The starting design was an antibody Fv modelled against a phosphoesterase from Bacteroidota.

Target sequence: MKRIGLLSDTHAYWDERYIKYFSECDEIWHAGDIGSMEIVDKFQSFKPFRAVYGNIDGQDIRAIYSKHLRFTVEGADIWMTHIGGYPGKYDREVIPEIYRNPPDLFISGHSHILKVLYDKTLKLLHINPGAAGKYGFHKKRTLVRFTIDNKMFKDLEVIELGEK

Starting design: VH: EVQLVQSGAEVKKPGSSVKVSCKASGYTSTRYTVSWVRQAPGQGLEWMGEIFPFFDVAYYAQKFQGRVTITADESTSTAYMELSSLRSEDTAVYYCARRAYEDDNWEEYWGQGTLVTVSS VL: NFMLTQPHSVSESPGKTVTISCTRSSGSSENLYVQWYQQRPGSAPTTVIYRDSNRASGVPDRFSGSIDSSSNSASLTISGLKTEDEADYYCQSNDEFTSGLVFGGGTKLTVL

In silico complex, binder last:
């Protein structure tokens, strides 16, 4: 099994509570709008780190990370991208591939709003972890933890960091 | 004291473009947005778009997508809004509004407004 | 299309209290802040309430903002009305899907 710490939209803001709440996780996944290389360096020194870039990420981050990341963990097919939409309203760029080759888990960010939805048509789980940073229009800061075990997603937990 | 000073009133013909400036003075915040909001005579406030100069990212209301361009020049502390393919319905007062993101102090300031009149 | 709905006008006598409502057509007031603006004739808007309930600098404590999650709405309450409070009032929030800013239609407050 693998324990995953998932966050998005840090917007160059570092919070020591990211380390605190992800201390028992095996991997850290960032769904984009990281904001600075300082954030990347801190996560990379902490645990195995996967990320995609978002709209605000500069060329330094885009040189390291892709817009779309498709990978396998514990037999589960994962697709992470920053601007992906959600079930019923997938982003136009995502639509051709997600319908042709749906993943088991589709992760997006961008909206700064936490969502956990199941797409019954495509048989996929969607997670947007919300915004972990302080900057933007969102009211709540959130992190997500969950476990992947033999293609199963378990023990999903939303961590509220309080108001910004 | 923080001030937003906008460029002067303009009279434009249909089909032309207008570019309104918004110059800021007295600011200390590095994390802010500049929004552009218009108000037609006797009407309410209508958001057109905004820019995050720190990240060099702009967002636009769907109604204005393709006609509006919002930019900023950090070296002069000036934001710009350009609206193209003008028509009589674009006659309005155009405001800039600057909103800081720093949590301990909400800072929001509005420019004085720029009247743009579109007539033949 | 996401909308914020306000009454077109409200009126009340000096010294009394009014409440101006602002109802979201979609998304949740639990996730997205509401701001309130005052606009006097011929002037630019000024901030009254930010982030649901915080008064902007210089705003009297007789102005208050609140959220009612069950009705998906915000309210601006002005107690001890003064004639100087006569103005147009706008709420503002974000579309949960597009993240764009949206203003309510505005409420004209008359103090009689």
């Amino acid at each position: 099994m693998k324990r995953i710490g998932l966050l998005s939209d840090t917007h160059a803001y570092w919070d020591e509570r990211y380390i605190k709440y992800f201390s028992e996780c095996d991997e850290i996944w960032h769904a984009g709008d990281i904001g600075s290389m300082e954030i990347v360096d801190k996560f990379q020194s902490f645990k195995p780190f996967r990320a995609v870039y978002g709209n605000i990420d500069g060329q330094d981050i885009r040189a390291i990370y892709s817009k779309h990341l498709r990978f396998t963990v514990e037999g589960a097919d994962i697709w992470m991208t920053h601007i992906g939409g959600y079930p019923g309203k997938y982003d136009r760029e995502v639509i051709p591939e997600i319908y042709r080759n749906p993943p088991d888990l589709f992760i997006s960010g961008h909206s700064h709003i936490l969502k956990v939805l199941y797409d019954k048509t495509l048989k996929l789980l969607h997670i947007n972890p919300g915004a972990a940073g302080k900057y933007g229009f969102h009211k709540k800061r959130t992190l997500v933890r969950f476990t992947i075990d033999n293609k199963m997603f378990k023990d999903l937990e939303v961590i509220e960091l309080g108001e910004k | 004291e923080v001030q937003l000073v906008q460029s002067g009133a303009e009279v434009k013909k249909p089909g032309s473009s207008v570019k309104v400036s918004c110059k800021a003075s007295g600011y200390t915040s590095t994390r802010y947005t500049v929004s552009w909001v218009r108000q037609a005579p006797g009407q309410g406030l209508e958001w057109m778009g905004e820019i995050f100069p720190f990240f060099d990212v702009a967002y636009y209301a769907q109604k204005f997508q393709g006609r509006v361009t919002i930019t900023a020049d950090e070296s002069t502390s000036t934001a710009y809004m350009e609206l193209s393919s003008l028509r009589s319905e674009d006659t309005a007062v155009y405001y800039c509004a600057r909103r800081a993101y720093e949590d301990d102090n909400w800072e929001e300031y509005w420019g004085q407004g720029t009247l743009v009149t579109v007539s033949s | 299309n996401f909308m914020l709905t306000q009454p077109h006008s409200v009126s009340e006598s000096p010294g009394k209290t009014v409440t101006i409502s602002c109802t979201r057509s979609s998304g949740s007031s639990e996730n997205l802040y509401v701001q309130w603006y005052q606009q006097r004739p011929g002037s630019a808007p000024t901030t009254v309430i930010y982030r649901d309930s915080n008064r902007a600098s210089g705003v009297p404590d007789r102005f208050s903002g609140s959220i009612d999650s069950s009705s998906n709405s915000a309210s601006l309450t002005i107690s001890g009305l003064k004639t100087e409070d006569e103005a147009d009032y706008y709420c503002q929030s974000n579309d949960e899907f597009t993240s764009g800013l949206v203003f309510g239609g505005g409420t004209k407050l008359t103090v009689l």

All structures and binding effects described here came from computation rather than experiment. Residues are numbered sequentially along each chain.

Heavy-chain Phe55 and Val57 lay against target Ile56, while heavy-chain Arg31 and Tyr101 met target Tyr135. The light chain gathered around target Phe137, His138 and Lys139, and also reached target Ile113, Tyr86 and Lys89. Salt bridges joined heavy-chain Asp103 to target Lys134 and light-chain Asp52 to target Lys139.

## Trial 1

Heavy-chain p.Tyr101Arg replaced a CDR-H3 ring that rested on target Tyr135 and Gly136. Applied to the starting design, it yielded a far looser predicted binder and was dropped. The variant could not be placed reliably, but a flexible, charged side chain may be a poor substitute for aromatic packing.

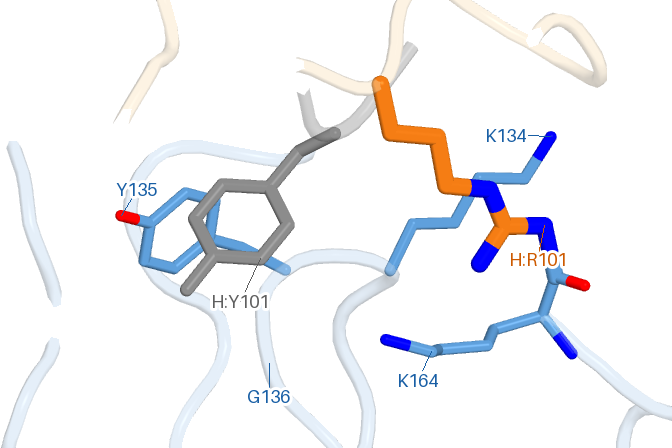
Heavy-chain p.Tyr101Arg, with the old side chain gray, the new one orange, and target Lys134, Tyr135, Gly136 and Lys164 blue. Dashes in these pictures mark polar contacts in a single prediction; a bond that most other predictions lack is treated as absent in the text.

## Trial 2

Light-chain p.Asn31Asp altered a CDR-L1 residue that touched target Ile113 and shared a backbone hydrogen bond with target Lys139. When it was introduced, predicted binding improved, and the variant became the parent sequence. Aspartate kept both contacts, and its charge may have complemented the nearby lysine. Elsewhere, heavy-chain Phe55 reached target Gly35, light-chain Tyr33 met target Phe137, and light-chain Glu96 left target Ile113 to hydrogen-bond with target Tyr86.

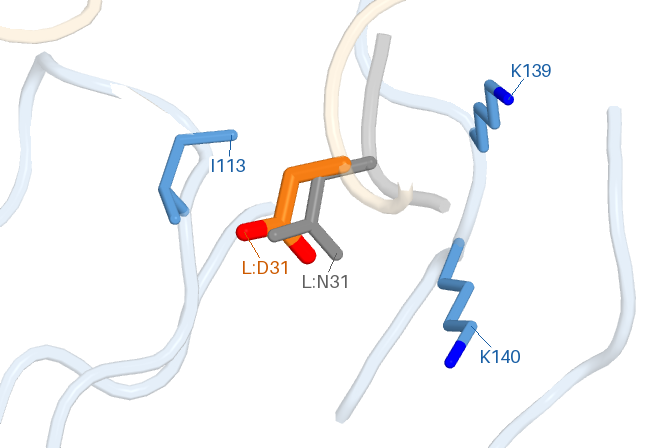
Light-chain p.Asn31Asp with target Ile113, Lys139 and Lys140.

## Trial 3

Heavy-chain p.Phe55Ile changed the CDR-H2 residue seated against target His11, Ala12, Gly35 and Ile56. It was a large loss for predicted binding and was discarded. No dependable bound arrangement emerged; the shorter, branched isoleucine probably could not cover the same patch.

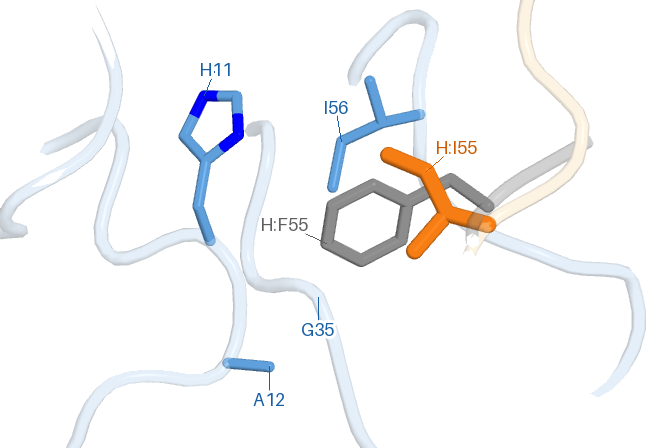
Heavy-chain p.Phe55Ile overlaid on the parent pose, with target His11, Ala12, Gly35 and Ile56.

## Trial 4

Light-chain p.Asp31Phe replaced the aspartate contacting target Ile113 and Lys139. The modelled interface bound far worse, so aspartate stayed. The variant's placement was uncertain, but a bulky ring may have crowded a site that accommodated the smaller asparagine and aspartate.

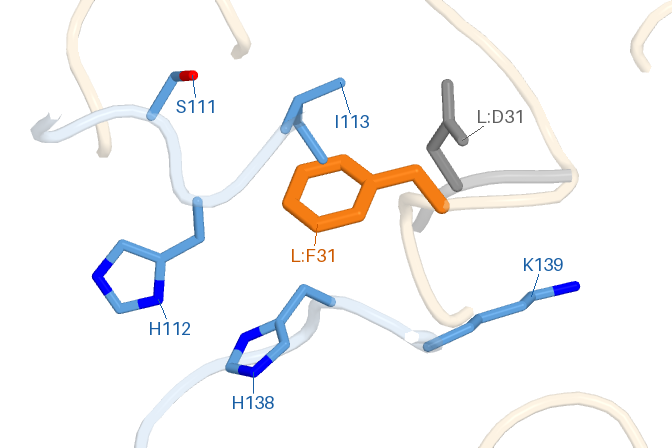
Light-chain p.Asp31Phe overlaid on the parent pose, with target Ser111, His112, Ile113, His138 and Lys139.

## Trial 5

Heavy-chain p.Tyr101Phe removed the hydroxyl from the ring lying on target Tyr135. According to the prediction, the binder was no better or worse at holding the target, and tyrosine was retained. Phenylalanine preserved the packing, suggesting that the ring mattered more than the hydroxyl. Light-chain Glu96 shifted from target Tyr86 back to target Ile113.

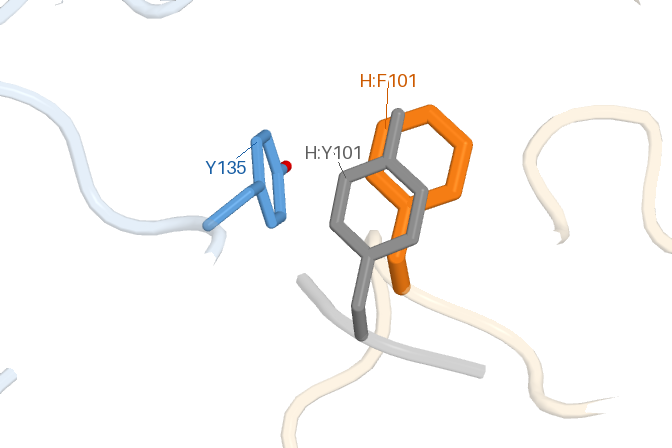
Heavy-chain p.Tyr101Phe with target Tyr135.

## Trial 6

Heavy-chain p.Phe52Leu shrank a CDR-H2 side chain that also touched target Tyr135. It yielded a tighter predicted binder and was carried forward. Leucine kept the same partner, so the contacts did not explain the gain.

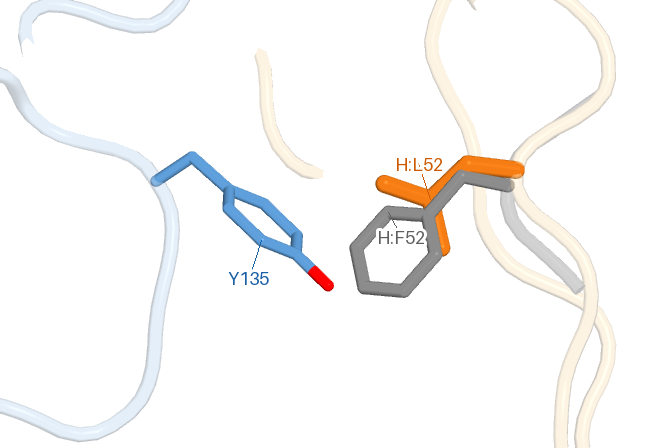
Heavy-chain p.Phe52Leu with target Tyr135.

## Trial 7

Light-chain p.Asp52Phe replaced the CDR-L2 carboxylate paired with target Lys139. When it was introduced into the parent sequence, computed binding was greatly weakened, and it was rejected. The complex could not be modelled with confidence. Phenylalanine cannot form a salt bridge and probably left the lysine's charge uncompensated.

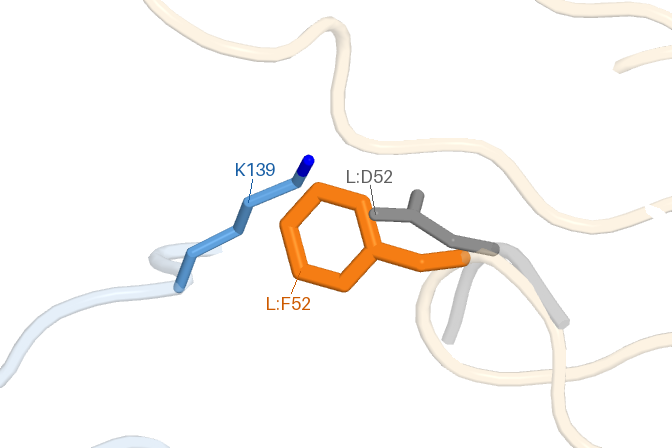
Light-chain p.Asp52Phe overlaid on the parent pose, with target Lys139.

## Trial 8

Light-chain p.Ser99Gln lengthened a CDR-L3 residue lying against target Phe137. It was a gain for predicted binding and entered the parent sequence. Glutamine instead contacted target His110, Ser111 and His112, hydrogen-bonding to the Ser111 backbone. Its longer reach probably gave the amide access to this polar loop.

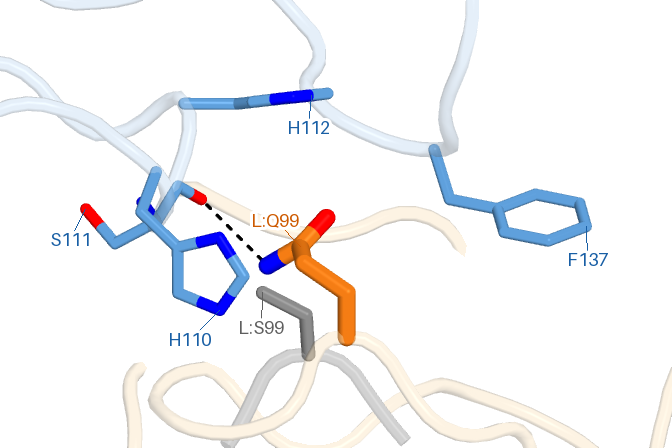
Light-chain p.Ser99Gln with target His110, Ser111, His112 and Phe137.

## Trial 9

Heavy-chain p.Phe55Leu replaced the ring covering target His11, Ala12, Gly35 and Ile56. This variant's interface was predicted to bind far worse, and phenylalanine stayed. Leucine only grazed target Gly35 and Ile56, suggesting that hydrophobicity without a broad ring was insufficient. Heavy-chain Tyr101 gained contact with target His11, but heavy-chain Leu52 and Arg99 disengaged from target Tyr135 and Phe137, respectively.

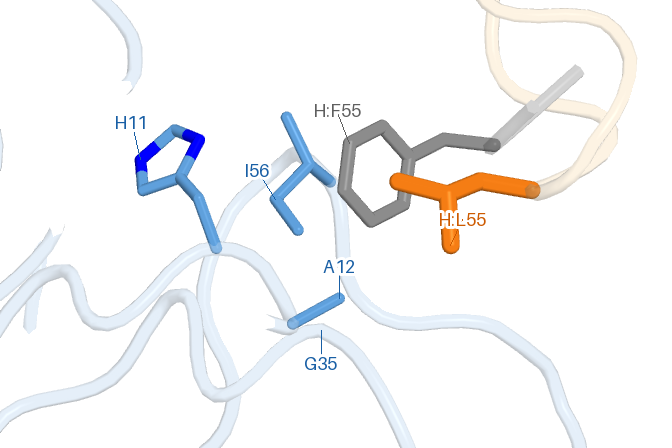
Heavy-chain p.Phe55Leu with target His11, Ala12, Gly35 and Ile56.

## Trial 10

Heavy-chain p.Arg31Lys changed a CDR-H1 residue that by then only brushed target His11 and Ala12. In the prediction, the binder held the target about as well as before, so arginine remained. Lysine hydrogen-bonded to the target Ala12 backbone, suggesting that either long, basic side chain could serve.

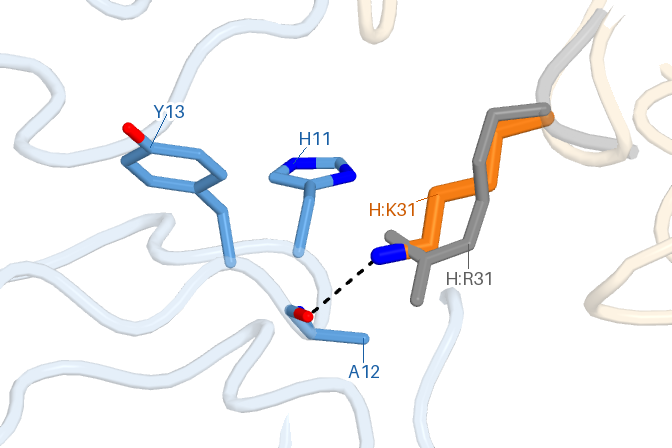
Heavy-chain p.Arg31Lys with target His11, Ala12 and Tyr13.

## Trial 11

Heavy-chain p.Arg99Thr shortened a CDR-H3 side chain resting on target Phe137. It yielded a far looser binder in the model and was dropped. Threonine made no persistent target contact, and heavy-chain Thr33 and Glu50 lost their interactions with target Tyr135. Arginine may therefore have helped to organize the surrounding binding surface.

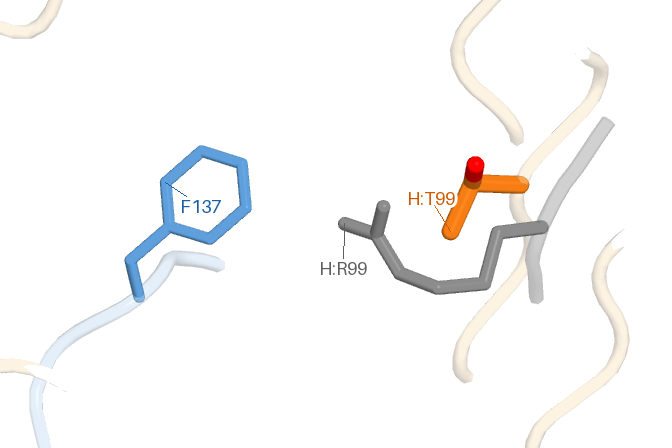
Heavy-chain p.Arg99Thr with target Phe137.

## Trial 12

Heavy-chain p.Arg31Ile replaced the arginine lightly touching target His11 and Ala12. When it was introduced, predicted binding was weakened, and the parent sequence stood. Isoleucine settled against target Tyr135, which lost its contacts with heavy-chain Thr33 and Glu50. Unlike arginine or lysine, it offered no side-chain hydrogen-bond donor, which may have contributed.

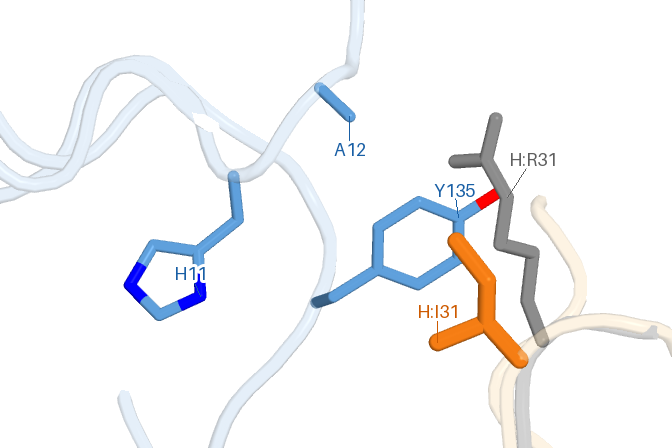
Heavy-chain p.Arg31Ile with target His11, Ala12 and Tyr135.

## Trial 13

Light-chain p.Glu30Asp/p.Asn94Ala shortened two residues, the first skimming target Lys139 and the second abutting target Phe137. The pair was a gain for computed binding and was adopted. Both contacts persisted. Heavy-chain Tyr59 and Glu102 newly met target Tyr135 and Lys134, respectively, while target Phe137 gained light-chain Leu32 and lost heavy-chain Arg99. Smaller side chains may have allowed closer seating, but neither substitution could be credited alone.

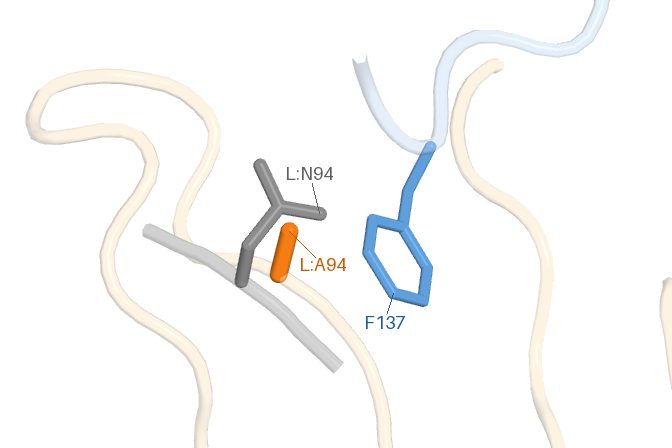
Light-chain p.Asn94Ala with target Phe137.

## Trial 14

Light-chain p.Asp30Gly removed the side chain of a residue in marginal contact with target Lys139. The modelled interface bound essentially no differently, and aspartate was kept. Glycine made similarly faint contact, suggesting that this side chain contributed little.

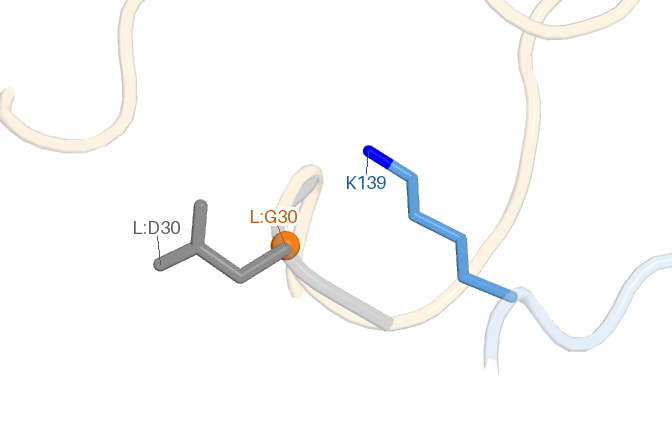
Light-chain p.Asp30Gly with target Lys139.

## Trial 15

Heavy-chain p.Phe55Leu/light-chain p.Leu101Val altered the ring on target His11, Ala12, Gly35 and Ile56, together with a CDR-L3 leucine on target Phe137. According to the prediction, the pair made the binder worse at holding the target, and it was not kept. Valine maintained its contact, whereas the new leucine scarcely reached its patch. Among other shifts, hydrogen bonds formed to target His11 and His110, and one to target Asn55 disappeared. Trial 9 pointed to the missing ring as the likely cause.

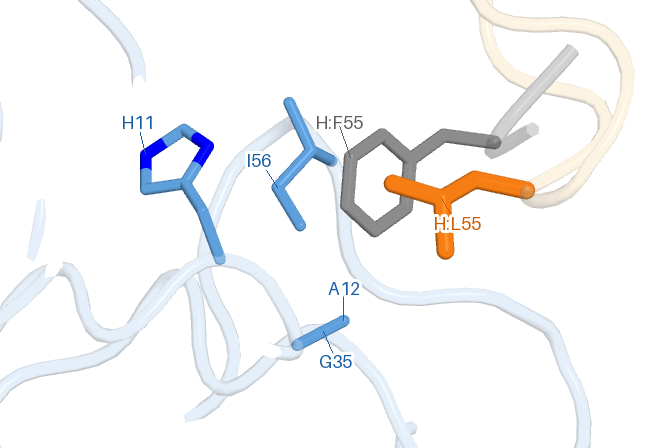
Heavy-chain p.Phe55Leu with target His11, Ala12, Gly35 and Ile56.

## Trial 16

Heavy-chain p.Phe54Leu/p.Phe55Arg replaced adjacent rings, one grazing target Ala12 and the other spanning target His11, Ala12, Gly35 and Ile56. The pair yielded a looser predicted binder and was discarded. Leucine had no stable contact, and arginine traded the ring's packing for a hydrogen bond to the target His11 backbone. Despite some new contacts elsewhere, hydrogen bonds to target Ala12, Asn55 and His112 were lost. Reduced packing was a plausible cause, although the substitutions were not separated.

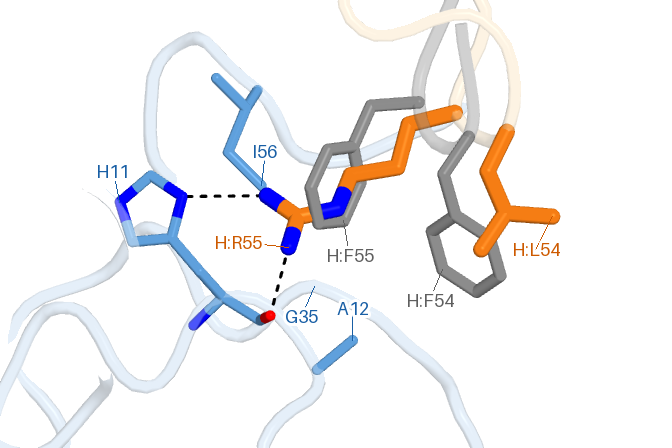
Heavy-chain p.Phe54Leu/p.Phe55Arg with target His11, Ala12, Gly35 and Ile56.

## Final design and target preferences

The best design carried heavy-chain p.Phe52Leu and light-chain p.Glu30Asp/p.Asn31Asp/p.Asn94Ala/p.Ser99Gln. It was predicted to bind far better than the starting design, with a confidently modelled interface.

Final design: VH: EVQLVQSGAEVKKPGSSVKVSCKASGYTSTRYTVSWVRQAPGQGLEWMGEILPFFDVAYYAQKFQGRVTITADESTSTAYMELSSLRSEDTAVYYCARRAYEDDNWEEYWGQGTLVTVSS VL: NFMLTQPHSVSESPGKTVTISCTRSSGSSDDLYVQWYQQRPGSAPTTVIYRDSNRASGVPDRFSGSIDSSSNSASLTISGLKTEDEADYYCQSADEFTQGLVFGGGTKLTVL

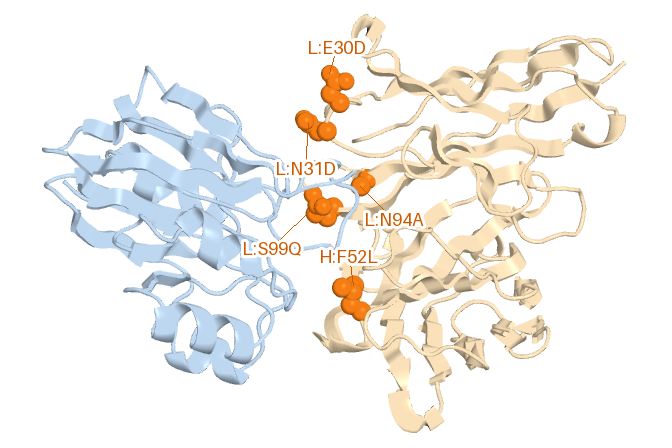
The whole final complex, with the target pale blue, the binder pale orange, and side chains differing from the start as orange spheres.

On the heavy chain, the predictions favored phenylalanine at position 55 to cover target His11, Ala12, Gly35 and Ile56, and an aromatic ring at 101 with leucine at 52 against target Tyr135. They also favored arginine at heavy-chain 99, perhaps as structural support, and arginine or lysine at heavy-chain 31 near the target Ala12 backbone.

On the light chain, they favored aspartates at 31 and 52 around target Lys139, and glutamine at 99 to hydrogen-bond with target Ser111 and His112. Light-chain Ala94, one of several residues surrounding target Phe137, was favored jointly with light-chain Asp30, although the latter position tolerated glycine.

The predictions argued against replacing the ring at heavy-chain 55 with aliphatic or charged residues, or that at heavy-chain 101 with arginine. They likewise disfavored short, branched side chains at heavy-chain 31 and 99, and bulky hydrophobic rings in place of the light-chain aspartates at 31 and 52.